The starting design is a minibinder of 73 residues that lays two helices against one face of its target, a predicted bacterial nucleotidyltransferase. Enzymes of this broad family transfer nucleotides onto other molecules. The structures and the binding outcomes described here all come from computation; none of them has been measured.

Target sequence: MNHGLSEKTVEEIKGIFREHAEIDQAILYGSRAKGSYDAGSDIDIALVGNSLSLKDLLQIRIEIESLNLPYTVDLVLYHNIQSQDLIDHMNRVGRVIYDRDSRVK
Starting design, the first parent sequence: SKEEILEEIIERMILVEMLKMLLKKRNEEDEKEGDEEDEEIKRMHMRRRRRAIEELEELFNFLMELYIEVLNQ

This is the structural model for those sequences.
Amino acid sequence: MNHGLSEKTVEEIKGIFREHAEIDQAILYGSRAKGSYDAGSDIDIALVGNSLSLKDLLQIRIEIESLNLPYTVDLVLYHNIQSQDLIDHMNRVGRVIYDRDSRVK
Amino acid sequence: SKEEILEEIIERMILVEMLKMLLKKRNEEDEKEGDEEDEEIKRMHMRRRRRAIEELEELFNFLMELYIEVLNQ
Repeated sequence: MNHGLSEKTVEEIKGIFREHAEIDQAILYGSRAKGSYDAGSDIDIALVGNSLSLKDLLQIRIEIESLNLPYTVDLVLYHNIQSQDLIDHMNRVGRVIYDRDSRVK
Repeated sequence: SKEEILEEIIERMILVEMLKMLLKKRNEEDEKEGDEEDEEIKRMHMRRRRRAIEELEELFNFLMELYIEVLNQ
């Protein structure tokens, strides 16, 4: 995988996202999206969903931490991003790893 | 209603505390010398968790101040 994560790890995280109908998409960004990661790199994910709240974010963080992954997962709400540099980065290298309407898998 | 707003604030504070506890537990587990694989990577994740704990403490304080403001309305 060019983001350095196993299919099992990605599926565990996506399994959590599936339980939250407020999530429309999850976008992987940062060093793993660019391919410039190392073993200690964060998993940087932006959650897309207009109805996502702070409560949702905290609950999702708790659920992900309970997976006991050997990574730190950093979650942000896409609609809260104010940094143009971050928006530009995600537009260039961001990877949609979860899409609520994608039933192919 | 005022009561519903106060309840939502408390719920968020509880979630903040739950997340802080999970992060602290993971840091305590990483401090143990049992099955040590890569000490530098573990120390990096421990630092990230400490920073996250500090941010959650700030969020908790903000929620506490908000609770008091709503209570006094």

How does the binder sit? Its first helix runs along a target helix, where Leu15, Val16, Met18, Leu19 and Leu22 meet a mostly greasy strip made by the target's Leu58, Arg61 and Ile62. Binder Glu11 forms a salt bridge with target Lys55, and binder Arg26 does the same with target Glu65 while also hydrogen-bonding to the loop at Asn68 and Leu69. The second helix covers a different patch. There, binder Ile41 and Met44 rest on the target's Ala39 and Gly40, His45 reaches Tyr71 and Thr72, and Arg48 pairs with Asp42.

What happens if a long, charged side chain at the edge of the first helix becomes a greasy one? The mutation is Arg12Leu. Arg12 has only slight contact with the target's Leu54, Lys55 and Leu58.

The new sequence is much more likely to bind, by the model, and Arg12Leu is carried forward into the parent sequence. Leu12 now rests firmly against Leu54 and Lys55. A plausible reason is charge: arginine and the target's lysine are both positive, and leucine removes that repulsion.

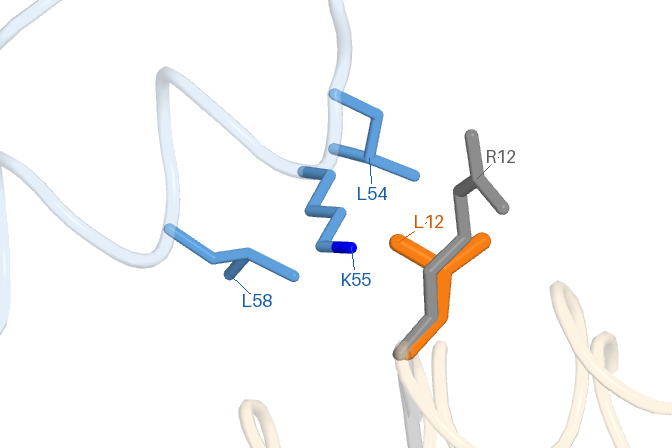
Arg12Leu, with the old side chain in gray, the new one in orange, and the target's Leu54, Lys55 and Leu58 in blue. Here and below, any dashes link polar atoms that lie close in one sampled model; the discussion ignores those that don't recur across predictions.

Does the exact shape of a greasy residue matter where the target is out of reach? This round tries Ile9Leu, also on the first helix. Ile9 has no steady contact with the target.

The model sees no real difference, so the parent sequence stays as it is. Leu9 has no steady target contact either. Swapping one greasy side chain for another of the same size, away from the interface, probably changes little.

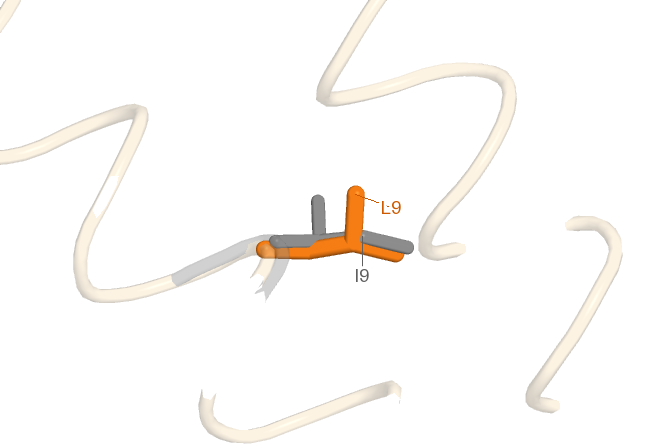
Ile9Leu, at a position with no target residue close enough to draw.

Could an aromatic ring at position 12 cover more of the target? The mutation is Leu12Tyr, replacing the leucine that lies against target Leu54 and Lys55.

By the model, this version is less likely to bind, and Leu12 is kept. Tyr12 does touch more, adding Leu58 to Leu54 and Lys55, and binder Glu8 gains a salt bridge with Lys55. Nearby, though, Val16 loses its contact with Leu58, and on the other helix Arg48 no longer rests on Asp42. The ring is perhaps too bulky here and displaces its neighbor.

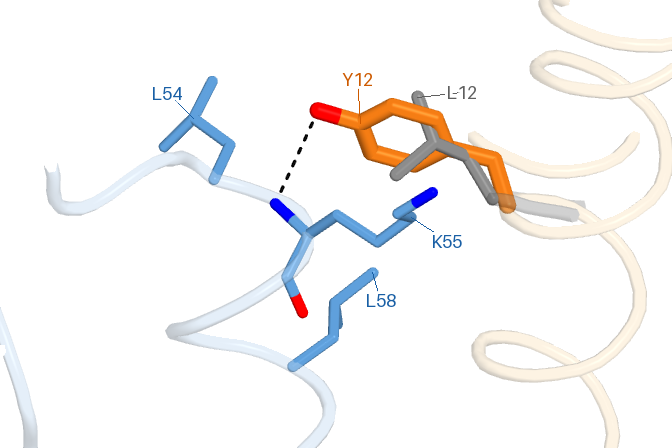
Leu12Tyr beside the target's Leu54, Lys55 and Leu58.

What does a charge contribute on a part of the first helix that makes no steady contact? Lys25Gln exchanges a positive side chain for a neutral polar one.

The two sequences come out level, so Lys25 remains. Gln25 has no steady contact with the target, and the only shift is that binder His45 now touches Gly40. With the side chain away from the interface, its charge probably matters little.

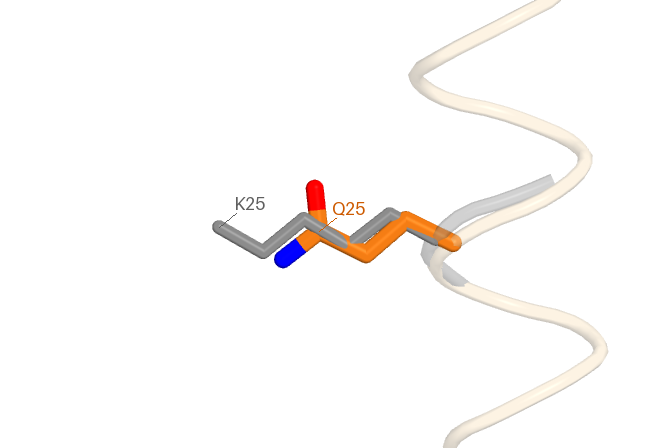
Lys25Gln, where no target residue is near enough to draw.

If target Lys55 is positive, would a negative residue at position 12 suit it? Leu12Asp puts one there, in place of the leucine touching Leu54 and Lys55.

The mutation makes the design less likely to bind, by the model, and it is dropped. Asp12 keeps its contact with Leu54 but loses Lys55, and no salt bridge appears. A short, charged side chain is probably a poor partner for the greasy Leu54.

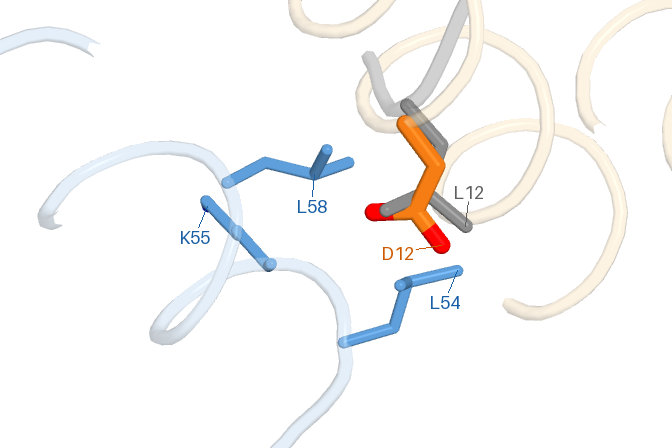
Leu12Asp and the target's Leu54, Lys55 and Leu58.

Is there room for a larger greasy residue further along the first helix? The round tests Leu22Phe. Leu22 sits against target Ile62.

Phe22 leaves the design less likely to bind, by the model, and the parent sequence is unchanged. The ring touches both Ile62 and Glu65, and binder His45 picks up Gly40, but binder Arg26 loses its packing against Asn68. One likely reading is that the extra bulk disturbs a fit that leucine already satisfies.

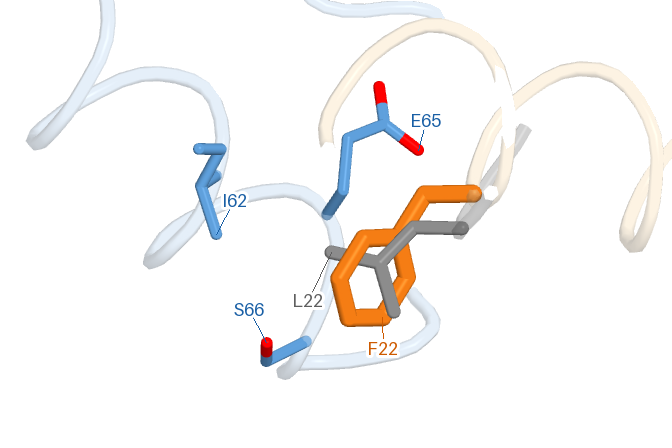
Leu22Phe near the target's Ile62, Glu65 and Ser66.

What about a ring at position 12 without tyrosine's hydroxyl group? Leu12Phe is purely greasy, like the leucine it replaces, which touches Leu54 and Lys55.

This time the design is much less likely to bind, by the model, and Leu12 stays. Phe12 reaches Leu54, Lys55 and Leu58, and binder Glu8 again bridges to Lys55, while Val16 again loses Leu58. Greasiness alone evidently isn't enough; size is the likelier problem, since both rings displace Val16.

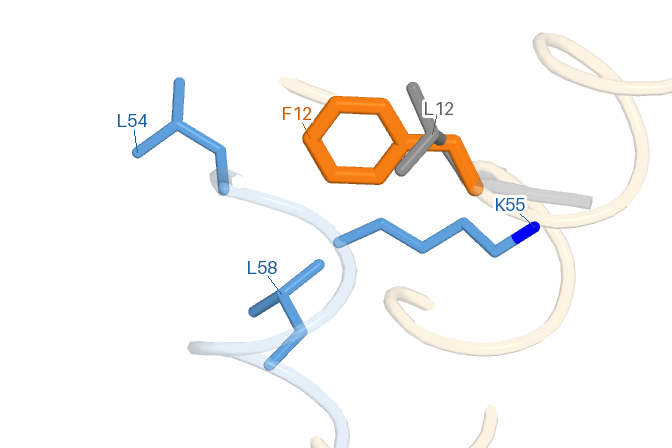
Leu12Phe against the target's Leu54, Lys55 and Leu58.

Can the neighboring position carry a negative charge? The mutation is Val16Glu, and Val16 is the small greasy residue resting on target Leu58.

A design with Glu16 is less likely to bind, by the model, so valine is retained. Glu16 has only a faint contact with Leu58, although binder His45 gains one with Gly40. Putting a charge beside a greasy leucine probably costs more than it returns.

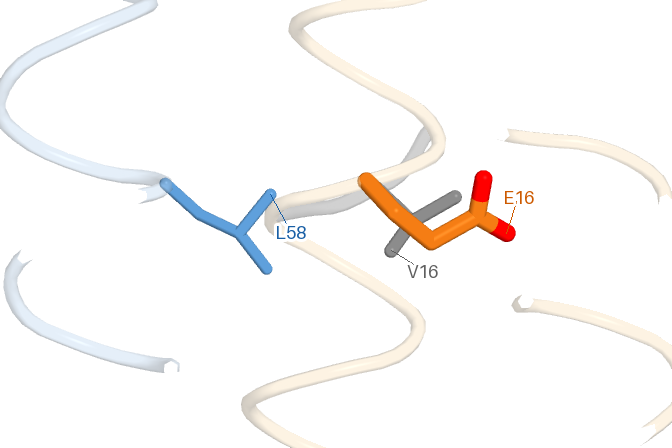
Val16Glu at the target's Leu58.

How large a side chain can the middle of the first helix hold? Leu19Trp tries the largest, where Leu19 touches the target's Arg61 and Ile62.

The prediction falls sharply: this sequence is much less likely to bind, by the model, and it goes no further. The model can't settle on a trustworthy arrangement of the complex, so there are no new contacts to read. Tryptophan's size is the simplest suspect.

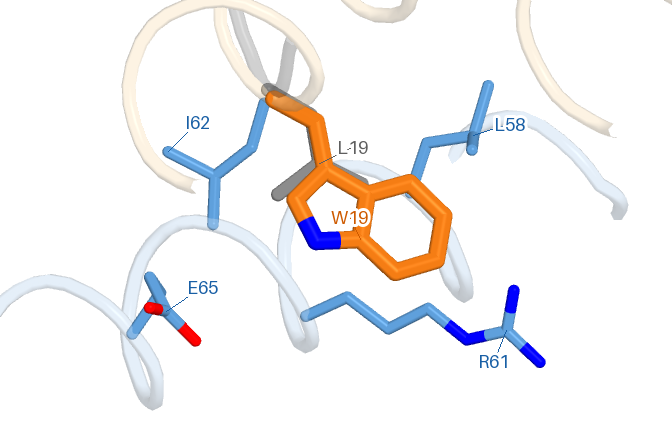
Leu19Trp with the target's Leu58, Arg61, Ile62 and Glu65.

Would a tyrosine fit at the most heavily buried point of this helix? Leu15Tyr replaces a leucine that touches target Lys55, Leu58, Gln59 and Ile62.

Much less likely to bind, by the model, is the verdict, and Leu15 holds its place. Tyr15 keeps Lys55, Leu58 and Ile62 but not Gln59. The second helix suffers too: Ile41 loses both Ala39 and Gly40, and His45 loses Thr72. A bulky ring here may push the binder out of its two-helix fit.

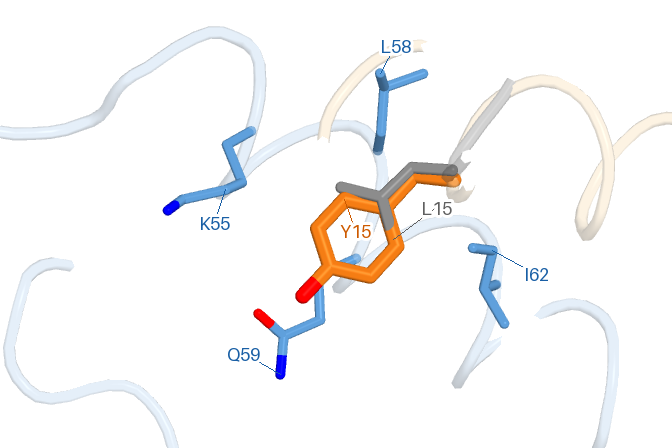
Leu15Tyr among the target's Lys55, Leu58, Gln59 and Ile62.

Does His45 on the second helix matter for its ring or for its polarity? His45Phe keeps an aromatic ring and removes the polar nitrogens. His45 packs against target Tyr71 and Thr72 and hydrogen-bonds to Thr72.

With phenylalanine the design is less likely to bind, by the model, and histidine remains. Phe45 touches Gly40, Tyr71 and Thr72, so packing isn't what is missing. The hydrogen bond to Thr72 is gone, and that is the likely cost.

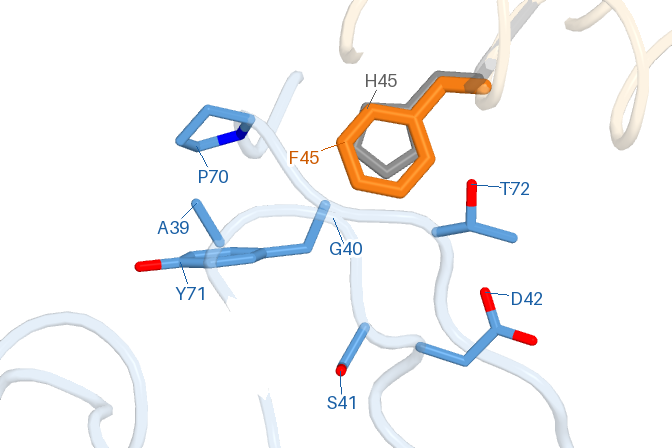
His45Phe with the target's Ala39, Gly40, Ser41, Asp42, Pro70, Tyr71 and Thr72.

Could position 15 be polar instead, without adding a ring? Leu15Gln tests this against the same leucine, in contact with Lys55, Leu58, Gln59 and Ile62.

It is much less likely to bind, by the model, and the mutation is set aside. Gln15 still touches Lys55, Leu58 and Ile62, and even gains a hydrogen bond to the backbone of Lys55. That bond doesn't appear to repay the price of placing a polar group against greasy Leu58 and Ile62.

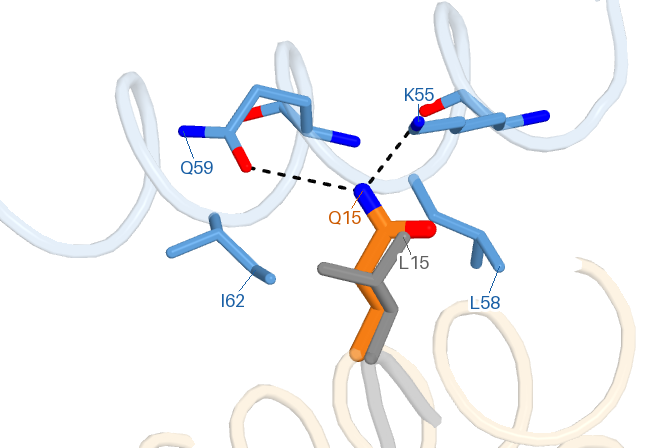
Leu15Gln with the target's Lys55, Leu58, Gln59 and Ile62.

If position 19 is given a long, flexible, charged side chain, can it adapt? The mutation is Leu19Lys, at the leucine that touches target Arg61 and Ile62.

The model makes this design much less likely to bind, and Leu19 is kept. Once more it offers no placement of the complex that can be trusted, so the contacts explain nothing directly. Lysine does bring a positive charge next to the positive Arg61 and the greasy Ile62, which is a reasonable suspicion.

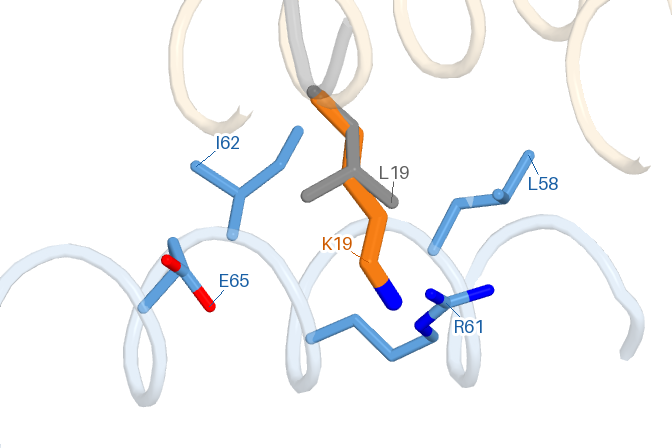
Leu19Lys, laid onto the earlier design's pose, with the target's Leu58, Arg61, Ile62 and Glu65.

What can a positive charge do on the second helix, near the target's acidic loop? This round makes Met44Arg. Met44 simply rests on target Gly40.

The design becomes more likely to bind, by the model, and Met44Arg joins Arg12Leu in the parent sequence. Arg44 keeps the contact with Gly40 and adds a salt bridge with target Asp38, while binder His45 also comes to touch Gly40. The attraction between opposite charges is the likely gain.

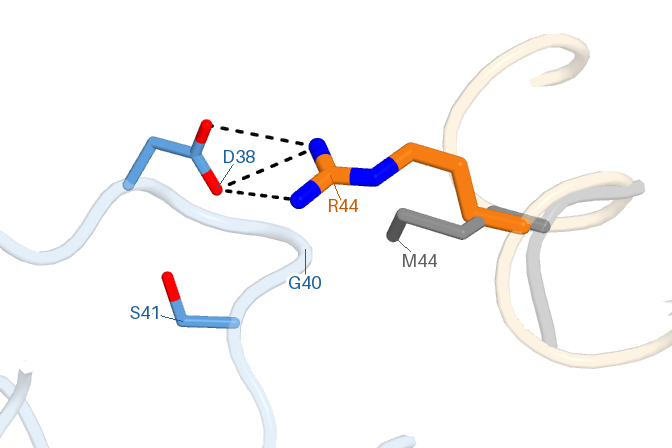
Met44Arg and the target's Asp38, Gly40 and Ser41.

Does a charge far along the second helix matter? Glu65Ala removes one from the binder (the target has a Glu65 of its own, which is a different residue). The binder's Glu65 has no steady contact with the target.

Binding is about equally likely either way, by the model, and the parent sequence is left alone. Ala65 makes no steady contact either, which fits a position the interface doesn't use.

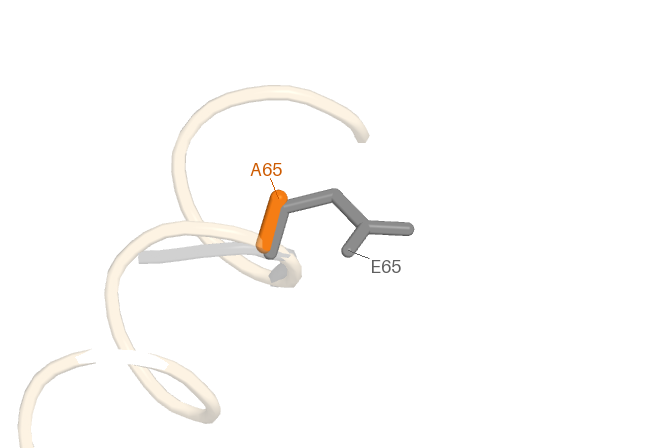
Binder Glu65Ala, with no target residue close enough to draw.

Can a slightly larger greasy residue improve a contact that is only marginal? Ala52Val tries it on the second helix, where Ala52 just grazes target Arg61.

The change leaves the prediction about where it was, and Ala52 stays. Val52 still only grazes Arg61. Elsewhere, binder Arg26 gains a hydrogen bond to Asn68, while His45 loses its packing on Thr72 and Arg48 its hydrogen bond to the Gly40 backbone. Those shifts don't explain the result clearly; they may simply offset one another.

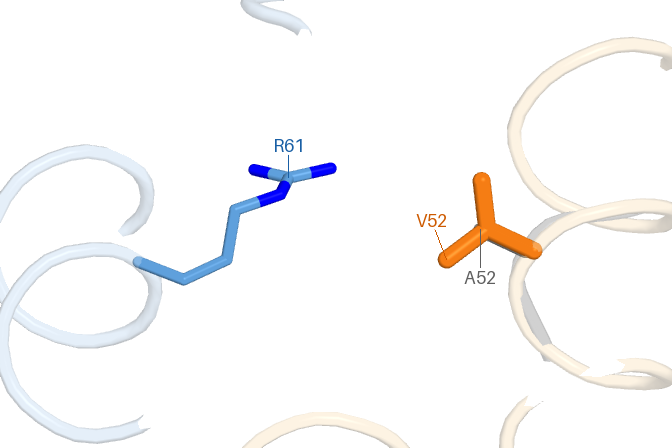
Ala52Val beside the target's Arg61.

Would another arginine near the acidic loop help as well? Ile41Arg replaces the greasy residue that rests on target Ala39 and Gly40.

Here the design is less likely to bind, by the model, so Ile41 is retained. Arg41 holds on to Gly40 but loses Ala39, and forms no salt bridge itself. Binder Arg48 gains bridges to target Asp44 and Asp74 and gives up its hydrogen bond to the Gly40 backbone, which His45 now makes instead. Arg44 and His45 both lose their packing on Gly40. The loss of greasy contact with Ala39 is one likely cost.

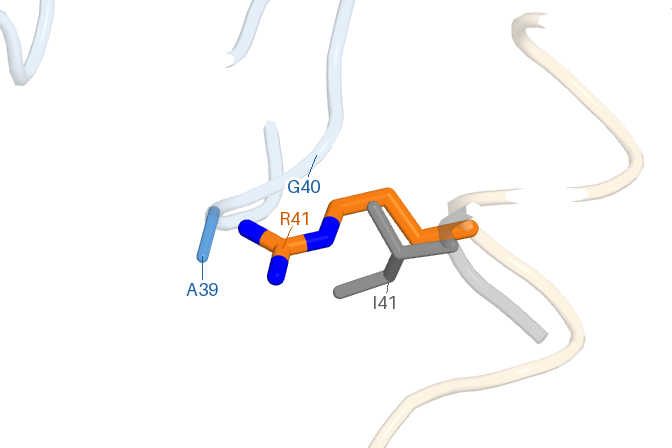
Ile41Arg at the target's Ala39 and Gly40.

Must position 12 be greasy at all? Leu12Asn offers a neutral, polar side chain of similar size, in place of the leucine on Leu54 and Lys55.

Neither version is favored: Asn12 is about as likely to bind as Leu12, by the model, and leucine stays. Asn12 touches Leu54, Lys55 and Leu58. The position seems to accept a mid-sized side chain without a charge, whether greasy or polar.

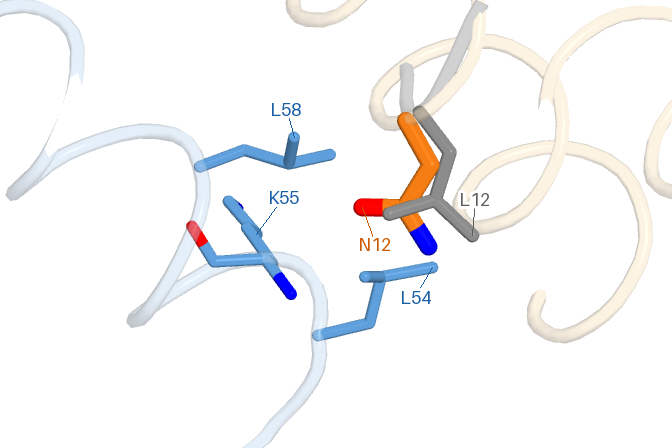
Leu12Asn with the target's Leu54, Lys55 and Leu58.

Is Arg44 valuable for its charge, or would any large side chain do? Arg44Trp swaps the charge for a broad aromatic surface. Arg44 bridges to target Asp38 and packs against Gly40.

Tryptophan makes the design much less likely to bind, by the model, and Arg44 remains. Trp44 still touches Gly40, but the salt bridge with Asp38 is lost. Binder Ile41 also loses Gly40 and His45 loses Thr72, although Arg26 gains a hydrogen bond to Asn68. The missing charge pair is a likely part of the drop, perhaps together with the ring's bulk.

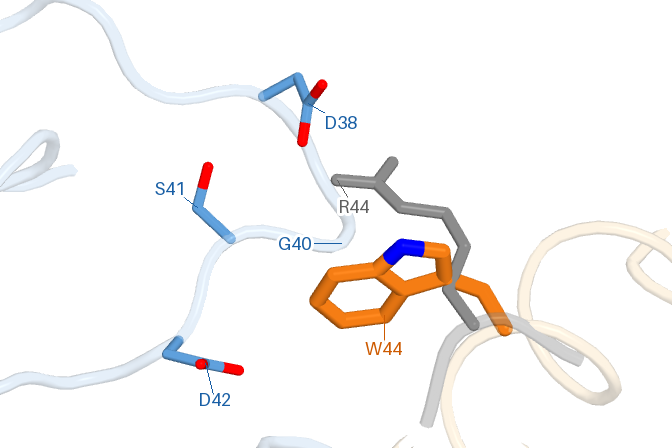
Arg44Trp near the target's Asp38, Gly40, Ser41 and Asp42.

Which sequence stands at the end? It is the starting design with Arg12Leu + Met44Arg, and it is much more likely to bind than the start, by the model.

Final design: SKEEILEEIIELMILVEMLKMLLKKRNEEDEKEGDEEDEEIKRRHMRRRRRAIEELEELFNFLMELYIEVLNQ

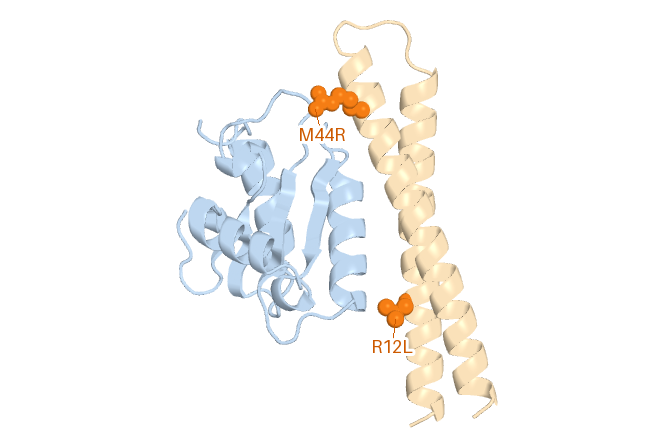
The whole final complex, with the target in pale blue, the binder in pale orange, and the side chains that differ from the start shown as orange spheres.

What, then, does this target want from a binder? The predictions favor a first helix with a close-fitting greasy face. Leu15 and Leu19 matter most among the positions tested there: a ring or a polar group at 15, and a ring or a charge at 19, each bring a large predicted loss. Leu22 does better than phenylalanine, and Val16 better than glutamate. Position 12, near Leu54 and Lys55, favors a mid-sized, uncharged side chain. Leucine and asparagine are level there, while arginine, aspartate and both aromatic rings do worse.

On the second helix, the predictions favor matching the acidic loop with charge at the right spot. Arginine at 44, facing Asp38, beats both methionine and tryptophan, yet arginine at 41 is worse than the isoleucine that covers Ala39. Position 45 favors histidine over phenylalanine, probably for its hydrogen bond to Thr72. Glu11, Arg26 and Arg48 also make polar contacts in the final model, but they are never mutated, so their worth is untested.

The things to avoid are oversized rings along the first helix, charges set against its greasy strip, and the assumption that more contacts mean better predicted binding, since several losing mutations add contacts. Positions 9, 25 and 65 of the binder, which have no steady contact with the target, show little effect in the single mutation tried at each.